# A nanobody against a YcfA family protein, swap by swap

The starting design is a 118-residue nanobody that rests all three of its binding loops, the CDRs, against a YcfA family protein from Cyanophyceae. Every structure and binding effect described here is computed, not measured.

Target sequence: MGKLSKLVKYLLSRPPEARFEEISYVLEAFGYQETRVRGSHHAFENEQGEVIIIPKKGGKKVKRTYIEETIRLLDLENWQDEN

Starting nanobody: EVQLVESGGGVVQPGGSLRLSCAASGFTISSYVMYWYRQAAGIERELIATIVIIGKTRYVDSVKGRFTISRDNSENTMYLQMNSLRAEDTGLYYCARADYVARGPQYWGQGTLVTVSS

Predicted structure:
Amino acid sequence: MGKLSKLVKYLLSRPPEARFEEISYVLEAFGYQETRVRGSHHAFENEQGEVIIIPKKGGKKVKRTYIEETIRLLDLENWQDEN
Amino acid sequence: EVQLVESGGGVVQPGGSLRLSCAASGFTISSYVMYWYRQAAGIERELIATIVIIGKTRYVDSVKGRFTISRDNSENTMYLQMNSLRAEDTGLYYCARADYVARGPQYWGQGTLVTVSS
Repeated sequence: MGKLSKLVKYLLSRPPEARFEEISYVLEAFGYQETRVRGSHHAFENEQGEVIIIPKKGGKKVKRTYIEETIRLLDLENWQDEN
Repeated sequence: EVQLVESGGGVVQPGGSLRLSCAASGFTISSYVMYWYRQAAGIERELIATIVIIGKTRYVDSVKGRFTISRDNSENTMYLQMNSLRAEDTGLYYCARADYVARGPQYWGQGTLVTVSS
């Protein structure tokens, strides 16, 4: 099981918090890139212009609400690792 | 330790094709967002193609429909298939790896030269 698949499985468990780097890695793997930072709010945008805002708690963490938003945005429950 | 080595460049006539290779060592190529850039003389490097970890691909308008980025994970190698080449495609072609997409590429190859001329 590769790094992306492990992280997706972890996020699908809906932990109370995840590391910002974990969320960022998954978003980037799915074609999002960070386009703007305003305070603790990190905006990620894909080629189609779809945007998700990820607030960074304590400079390191992302709360469950935003983990769930990421799951929904990327449709992670239906994603299959093709490696 | 991380190395990217481009190959496959050469001289080709307009309308011709070339396939560039980017051999990666020191990391697994499918675990990173990978890029092709090109640079004409006197101009900044231009991003031309991207492949993200899940395999989606992106191209700048000037190469869409003519160039195809791909990778072979068993050979740890990325490719750029270039068809219908034009004089304006002449330049040095680089592969690159991003650790964090927002910062742009952090690792670069040395480049391979493509010359399109009659």

Residues are numbered sequentially along each chain, not by an antibody scheme.

The site centers on a target helix bearing Tyr25, Glu28, Ala29 and Phe30, and on the loop just after it. The nanobody's CDR2 lays three nonpolar residues here: Val52, Ile53 and Ile54. Arg58, also in CDR2, hydrogen-bonds to the backbone of target Gly31 and forms a salt bridge with target Glu47. The other loops contribute backbone hydrogen bonds, from Ser31 in CDR1 to target Tyr25 and from Val101 in CDR3 to target Glu28.

Each mutant is built on the best design so far, called the reference, and compared with it. All swaps are in the nanobody.

## CDR2 and CDR1 along the helix

Val52→Thr is expected to reduce affinity. Valine lies against target Ala29 and Gly31, whereas the threonine mutant cannot be placed reliably on the target. The two side chains have nearly the same shape, so the likely problem is a hydroxyl replacing a methyl where it has no good hydrogen-bond partner. Val52 stays.

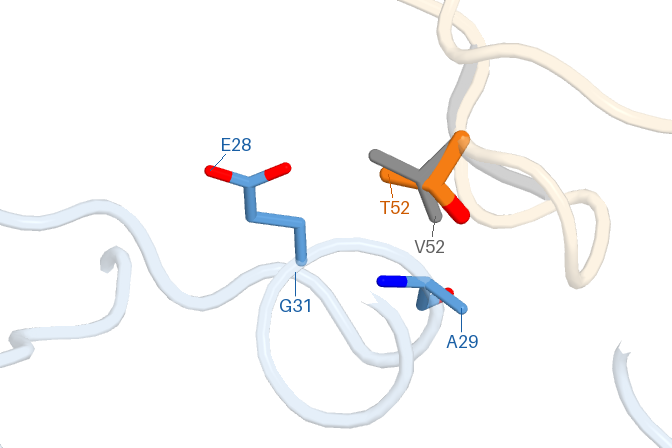
Val52→Thr, laid onto the earlier design's pose, with the old side chain in gray, the new one in orange and target Glu28, Ala29 and Gly31 in blue. Each close-up shows one of several predicted models, with close polar atoms joined by dashes; the discussion ignores those that don't recur across predictions.

With Ser31→Asp, computed binding goes up sharply, and this mutant becomes the reference. Both residues hydrogen-bond to target Tyr25 through the backbone, so the direct contacts do not explain the gain. One possibility is that the new negative charge on CDR1 is attracted to nearby target Lys3, although no salt bridge appears.

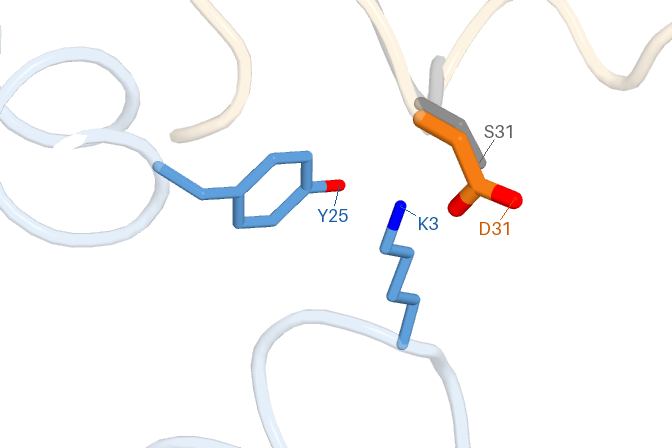
Ser31→Asp beside target Lys3 and Tyr25.

## CDR3 and the target's glutamates

Arg103→Ser is computed to be highly favorable and joins Asp31 in the reference. Neither residue keeps a lasting contact with the target, but elsewhere in CDR3, Tyr100 now settles against target Glu28 and Glu34. The effect seems to be indirect: removing a long, charged side chain may let the loop sit differently.

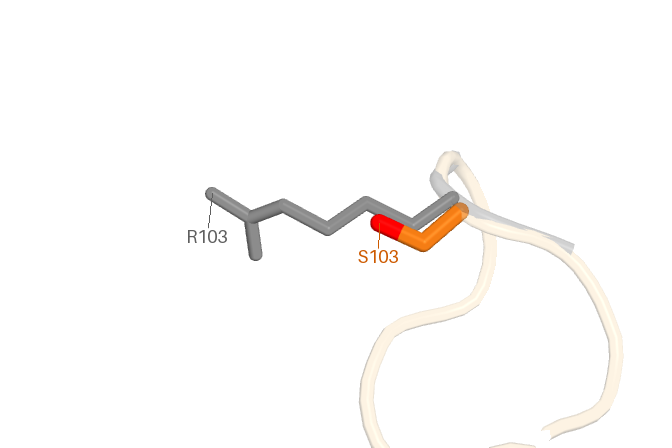
Arg103→Ser, with no target residue close enough to be drawn.

Tyr100→Lys leaves predicted affinity about the same. Tyrosine leans on target Glu28 and Glu34 and hydrogen-bonds to the latter, while lysine makes a salt bridge with Glu34. A charge pair on this acidic surface apparently makes up for the lost ring contacts without surpassing them. The reference keeps tyrosine.

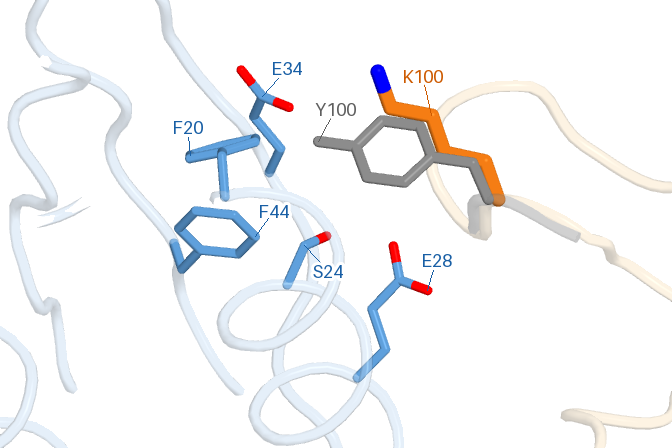
Tyr100→Lys among target Phe20, Ser24, Glu28, Glu34 and Phe44.

Asp99→Asn is computed to be roughly neutral and is not carried forward. Removing a negative charge near target Glu28 could in principle ease repulsion. Both side chains only graze that glutamate, however, and are probably too peripheral for the charge to matter much.

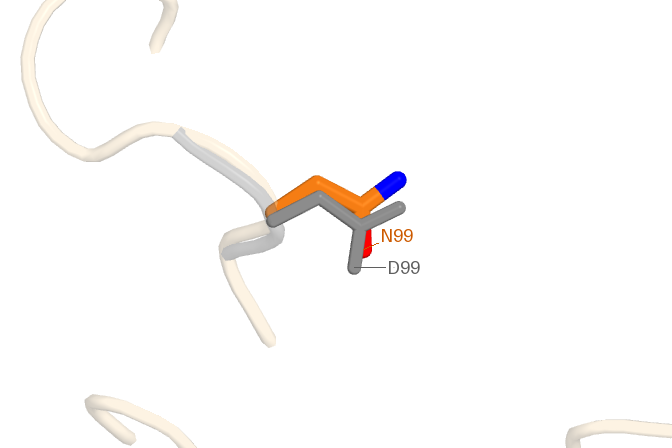
Asp99→Asn, with no target residue within drawing range.

The Ala102→Tyr mutant is expected to be a much weaker binder, so alanine remains. Old and new residues both rest against target Glu34, which leaves the loss unexplained by contacts alone. A large ring in place of a methyl group may crowd this part of CDR3 or disturb the loop's shape.

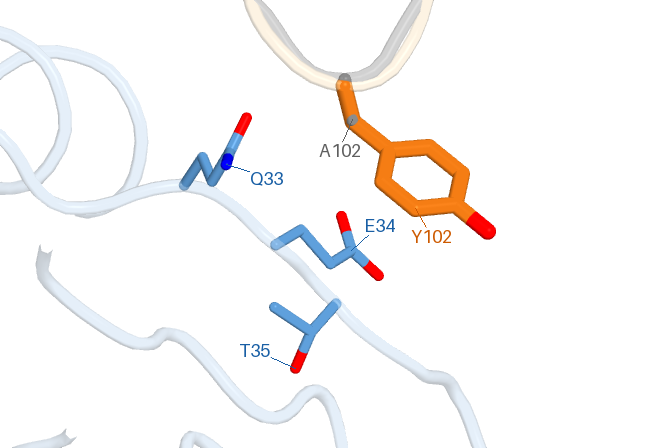
Ala102→Tyr next to target Gln33, Glu34 and Thr35.

## Edges and anchors in CDR2 and CDR3

For Lys56→Val, predicted affinity is far lower. Lysine only brushes target Phe30, and valine makes no consistent contact. That seems too small a difference to account for so large a drop. The cause may lie in CDR2's conformation or in the lost positive charge, since this face of the target has several glutamates. Lys56 is retained.

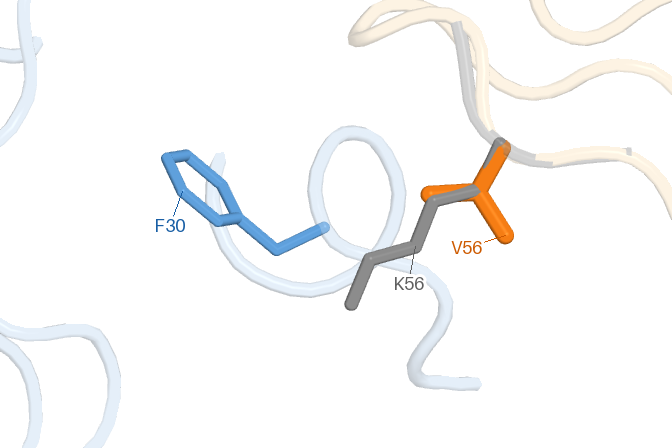
Lys56→Val near target Phe30.

After Tyr100→His, computed binding is essentially unchanged, and so the reference stands. The smaller ring gives up tyrosine's hydrogen bond to target Glu34 and keeps only a glancing contact with target Glu28. Taken with the lysine mutant, this suggests that tyrosine's particular contacts contribute little overall.

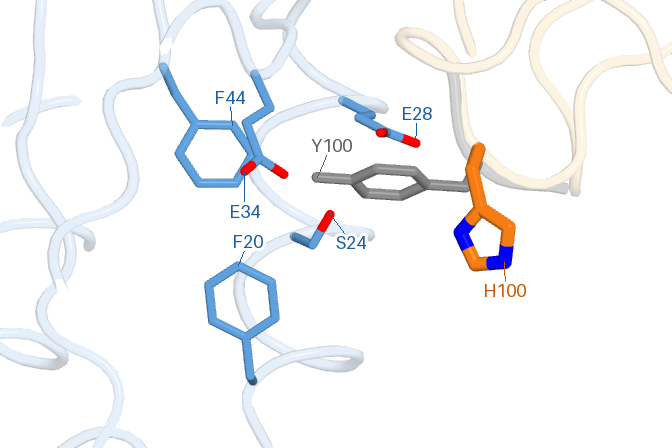
Tyr100→His with target Phe20, Ser24, Glu28, Glu34 and Phe44.

Val101→Gly is computed to be strongly unfavorable. Valine fits against target Glu28 and Gln33 while its backbone hydrogen-bonds to Glu28; with glycine, the binding arrangement becomes uncertain. Glycine could still make a backbone bond, but it has no side chain to bury and is much more flexible, which plausibly loosens this anchor. Valine stays.

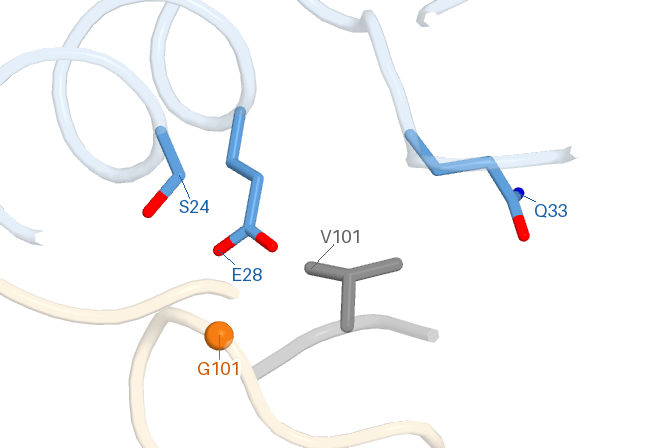
Val101→Gly, laid onto the earlier design's pose, with target Ser24, Glu28 and Gln33.

Ile54→Val is expected to have little effect on affinity. Both residues touch target Ala29, Phe30 and Trp79, and both make a backbone-to-backbone hydrogen bond with Ala29. Isoleucine's extra carbon appears dispensable on this hydrophobic patch, but with nothing gained, the reference keeps Ile54.

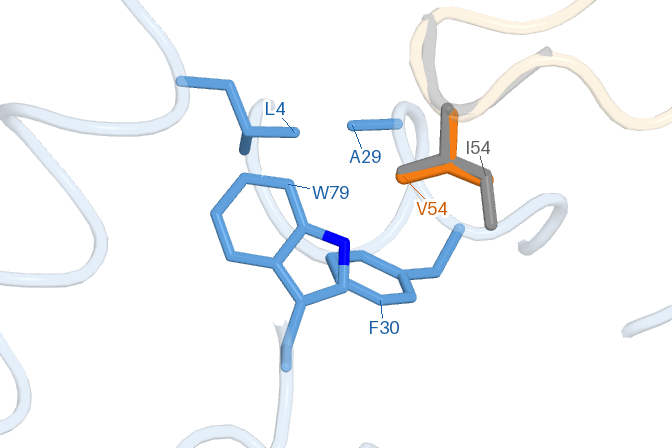
Ile54→Val against target Leu4, Ala29, Phe30 and Trp79.

## Around target Tyr25 and the hydrophobic patch

Asp31→Tyr sends computed binding steeply down and is set aside. The backbone hydrogen bond to target Tyr25 survives, and the ring adds contacts with target Gly2 and Lys3. Touching more of the target is evidently not enough, perhaps because it comes at the price of aspartate's charge and compact size.

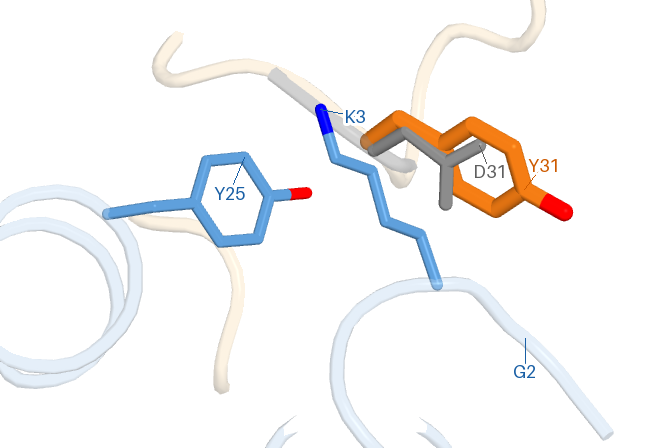
Asp31→Tyr alongside target Gly2, Lys3 and Tyr25.

Ile53→Leu is expected to reduce affinity greatly. Isoleucine nestles among target Leu4, Tyr25 and Ala29, while the leucine mutant has no dependable placement. The two are isomers with similar hydrophobicity, which points to shape: isoleucine branches at the beta carbon, next to the backbone, and leucine one carbon farther out, where there may be less room. The swap is dropped.

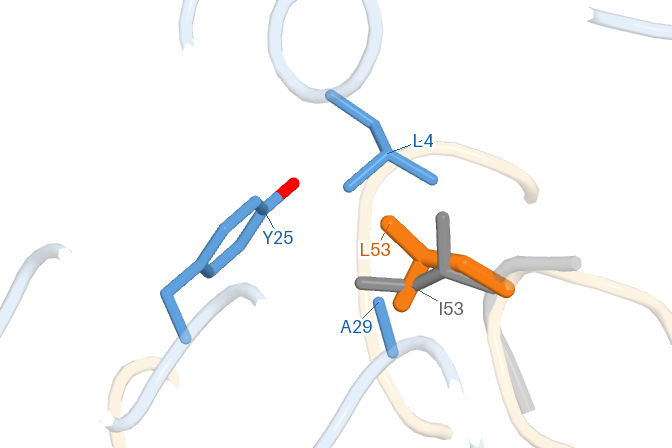
Ile53→Leu among target Leu4, Tyr25 and Ala29.

With Asp31→Ile, predicted affinity is much lower, and aspartate stays. The complex is no longer modelled with confidence, so even the backbone bond to target Tyr25 cannot be assumed. A branched, nonpolar side chain is probably a poor match for a position close to a target lysine.

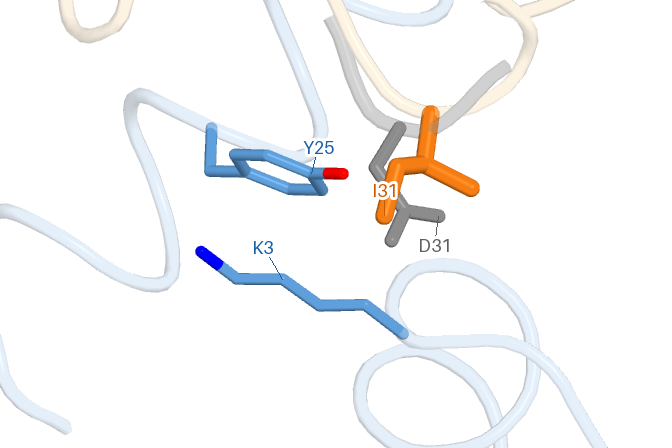
Asp31→Ile near target Lys3 and Tyr25.

The Ile54→Phe mutant is expected to be a far weaker binder. Isoleucine's fit against target Ala29, Phe30 and Trp79 gives way to a poorly defined complex. Aromatic neighbors might seem to invite another ring, but since the smaller valine is tolerated, phenylalanine is probably too bulky to let the two backbones meet. The reference is unchanged.

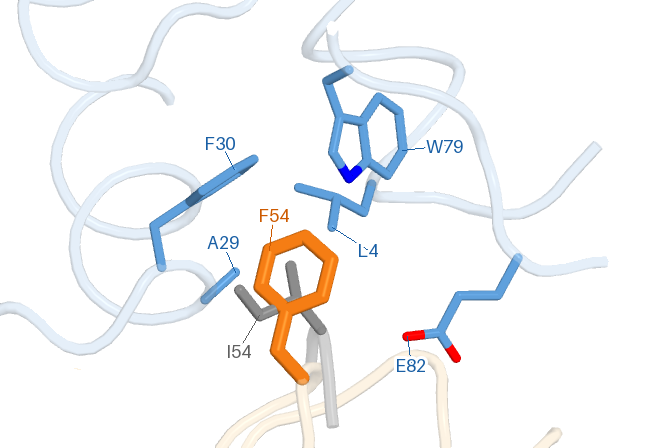
Ile54→Phe with target Leu4, Ala29, Phe30, Trp79 and Glu82.

## CDR3 and CDR1 facing target Glu28 and Tyr25

Val101→Asn is computed to be very unfavorable and is not kept. Valine's contacts with target Glu28 and Gln33 have no trustworthy counterpart in the mutant, whose position is unresolved. Although those target residues are polar, their side chains have nonpolar stems. Together with the glycine mutant, this suggests that a compact hydrophobic group suits the spot.

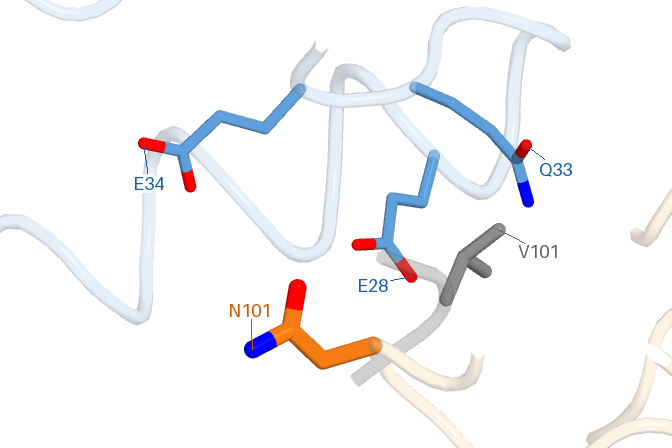
Val101→Asn beside target Glu28, Gln33 and Glu34.

For Asp31→Asn, computed binding goes down. The backbone hydrogen bond to target Tyr25 is present before and after. Because asparagine is close to aspartate in shape but neutral, this comparison supports the idea that the negative charge itself helps. Asp31 remains.

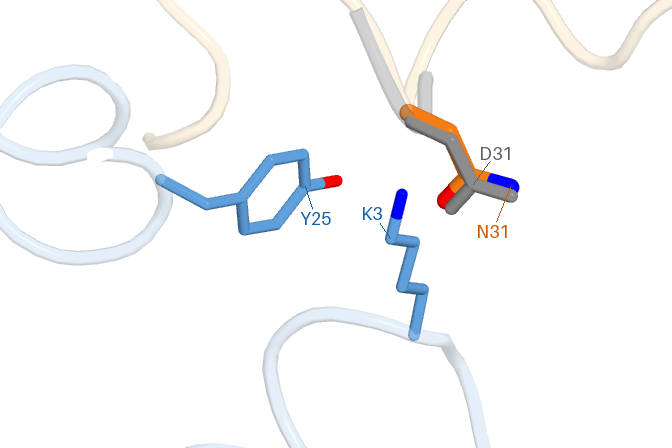
Asp31→Asn next to target Lys3 and Tyr25.

Val33→Tyr, in CDR1, is expected to reduce affinity severely. Valine makes only slight contact with target Glu28, and the tyrosine mutant finds no convincing way to sit on the target. A light contact need not mean spare room, and the ring may collide with the helix or neighboring nanobody loops. Valine is retained.

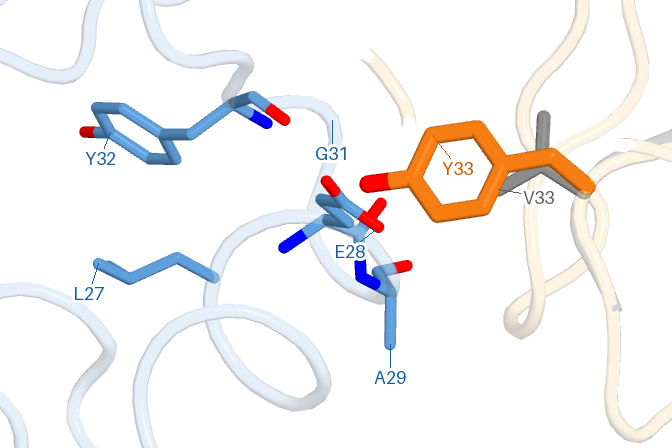
Val33→Tyr, laid onto the earlier design's pose, with target Leu27, Glu28, Ala29, Gly31 and Tyr32.

## Beside target Lys3 and Leu4

Ile53→Val is expected to enhance affinity, and the mutant becomes the reference. Valine keeps the contacts with target Leu4 and Ala29 but no longer reaches target Tyr25. Losing a contact does not itself explain a gain. Given the leucine result, a reasonable inference is that this tight site prefers beta branching with little bulk farther out.

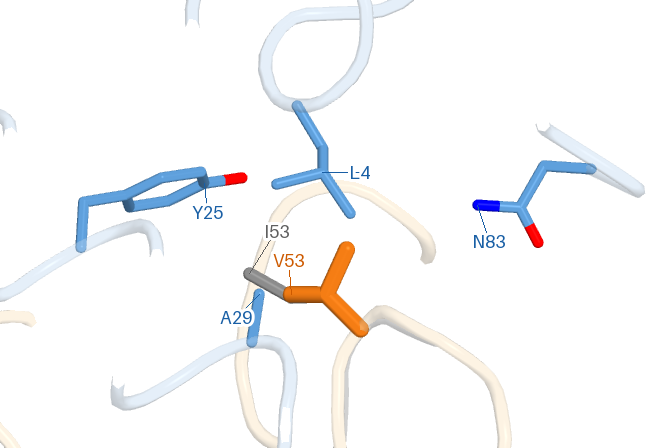
Ile53→Val with target Leu4, Tyr25, Ala29 and Asn83.

Asp31→Ser, which restores the starting residue, gives lower predicted affinity and is not adopted. Once again the backbone bond to target Tyr25 persists. Aspartate's advantage therefore holds with Ser103 and Val53 in place, consistent with a contribution from its charge.

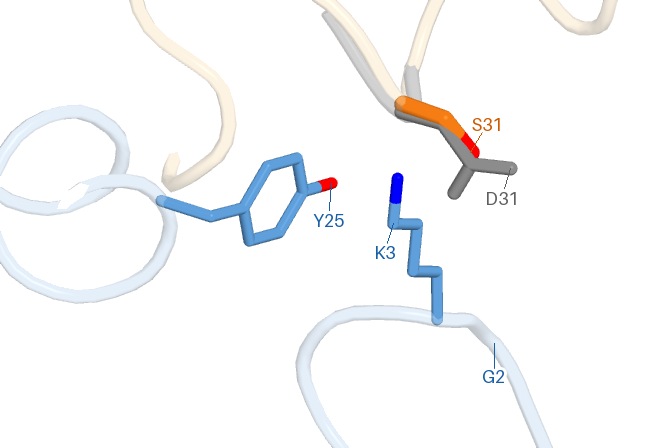
Asp31→Ser beside target Gly2, Lys3 and Tyr25.

## The whole interface

The best design in the series carries Ser31→Asp + Ile53→Val + Arg103→Ser. It is expected to be a much stronger binder than the start, and its interface is modelled with confidence.

Final nanobody: EVQLVESGGGVVQPGGSLRLSCAASGFTISDYVMYWYRQAAGIERELIATIVVIGKTRYVDSVKGRFTISRDNSENTMYLQMNSLRAEDTGLYYCARADYVASGPQYWGQGTLVTVSS

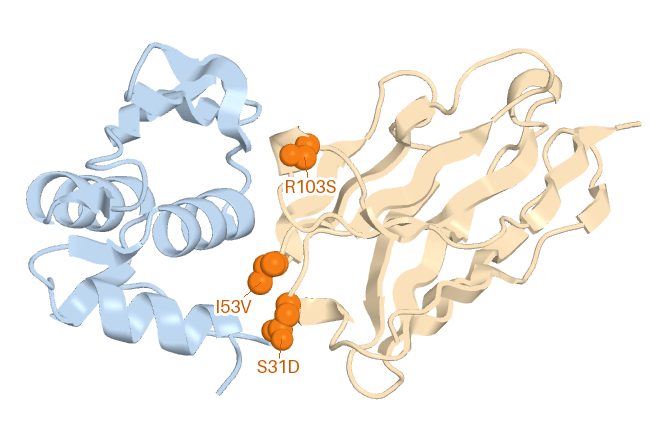
The final complex, with the target in pale blue, the nanobody in pale orange and the side chains that differ from the start as orange spheres.

The predictions favor compact, beta-branched hydrophobic residues in CDR2, gathered around target Ala29. That means valine over threonine at 52, valine over isoleucine and especially leucine at 53, and isoleucine or valine over phenylalanine at 54. Arg58 adds polar contacts with target Gly31 and Glu47, though no mutant tests their value. In CDR1, position 31 does best with aspartate, probably for its negative charge.

In CDR3, the predictions favor Val101 against target Glu28 and Gln33, with neither glycine nor asparagine able to stand in. They also prefer small residues just after it, alanine at 102 and serine at 103. Position 100 accepts tyrosine, lysine or histidine about equally, and 99 accepts aspartate or asparagine.

The main thing to avoid is added bulk: aromatic rings at nanobody positions 31, 33, 54 and 102 all lower predicted affinity sharply. Residues with little direct contact also deserve care, since the predictions strongly favor lysine over valine at 56 and serine over arginine at 103.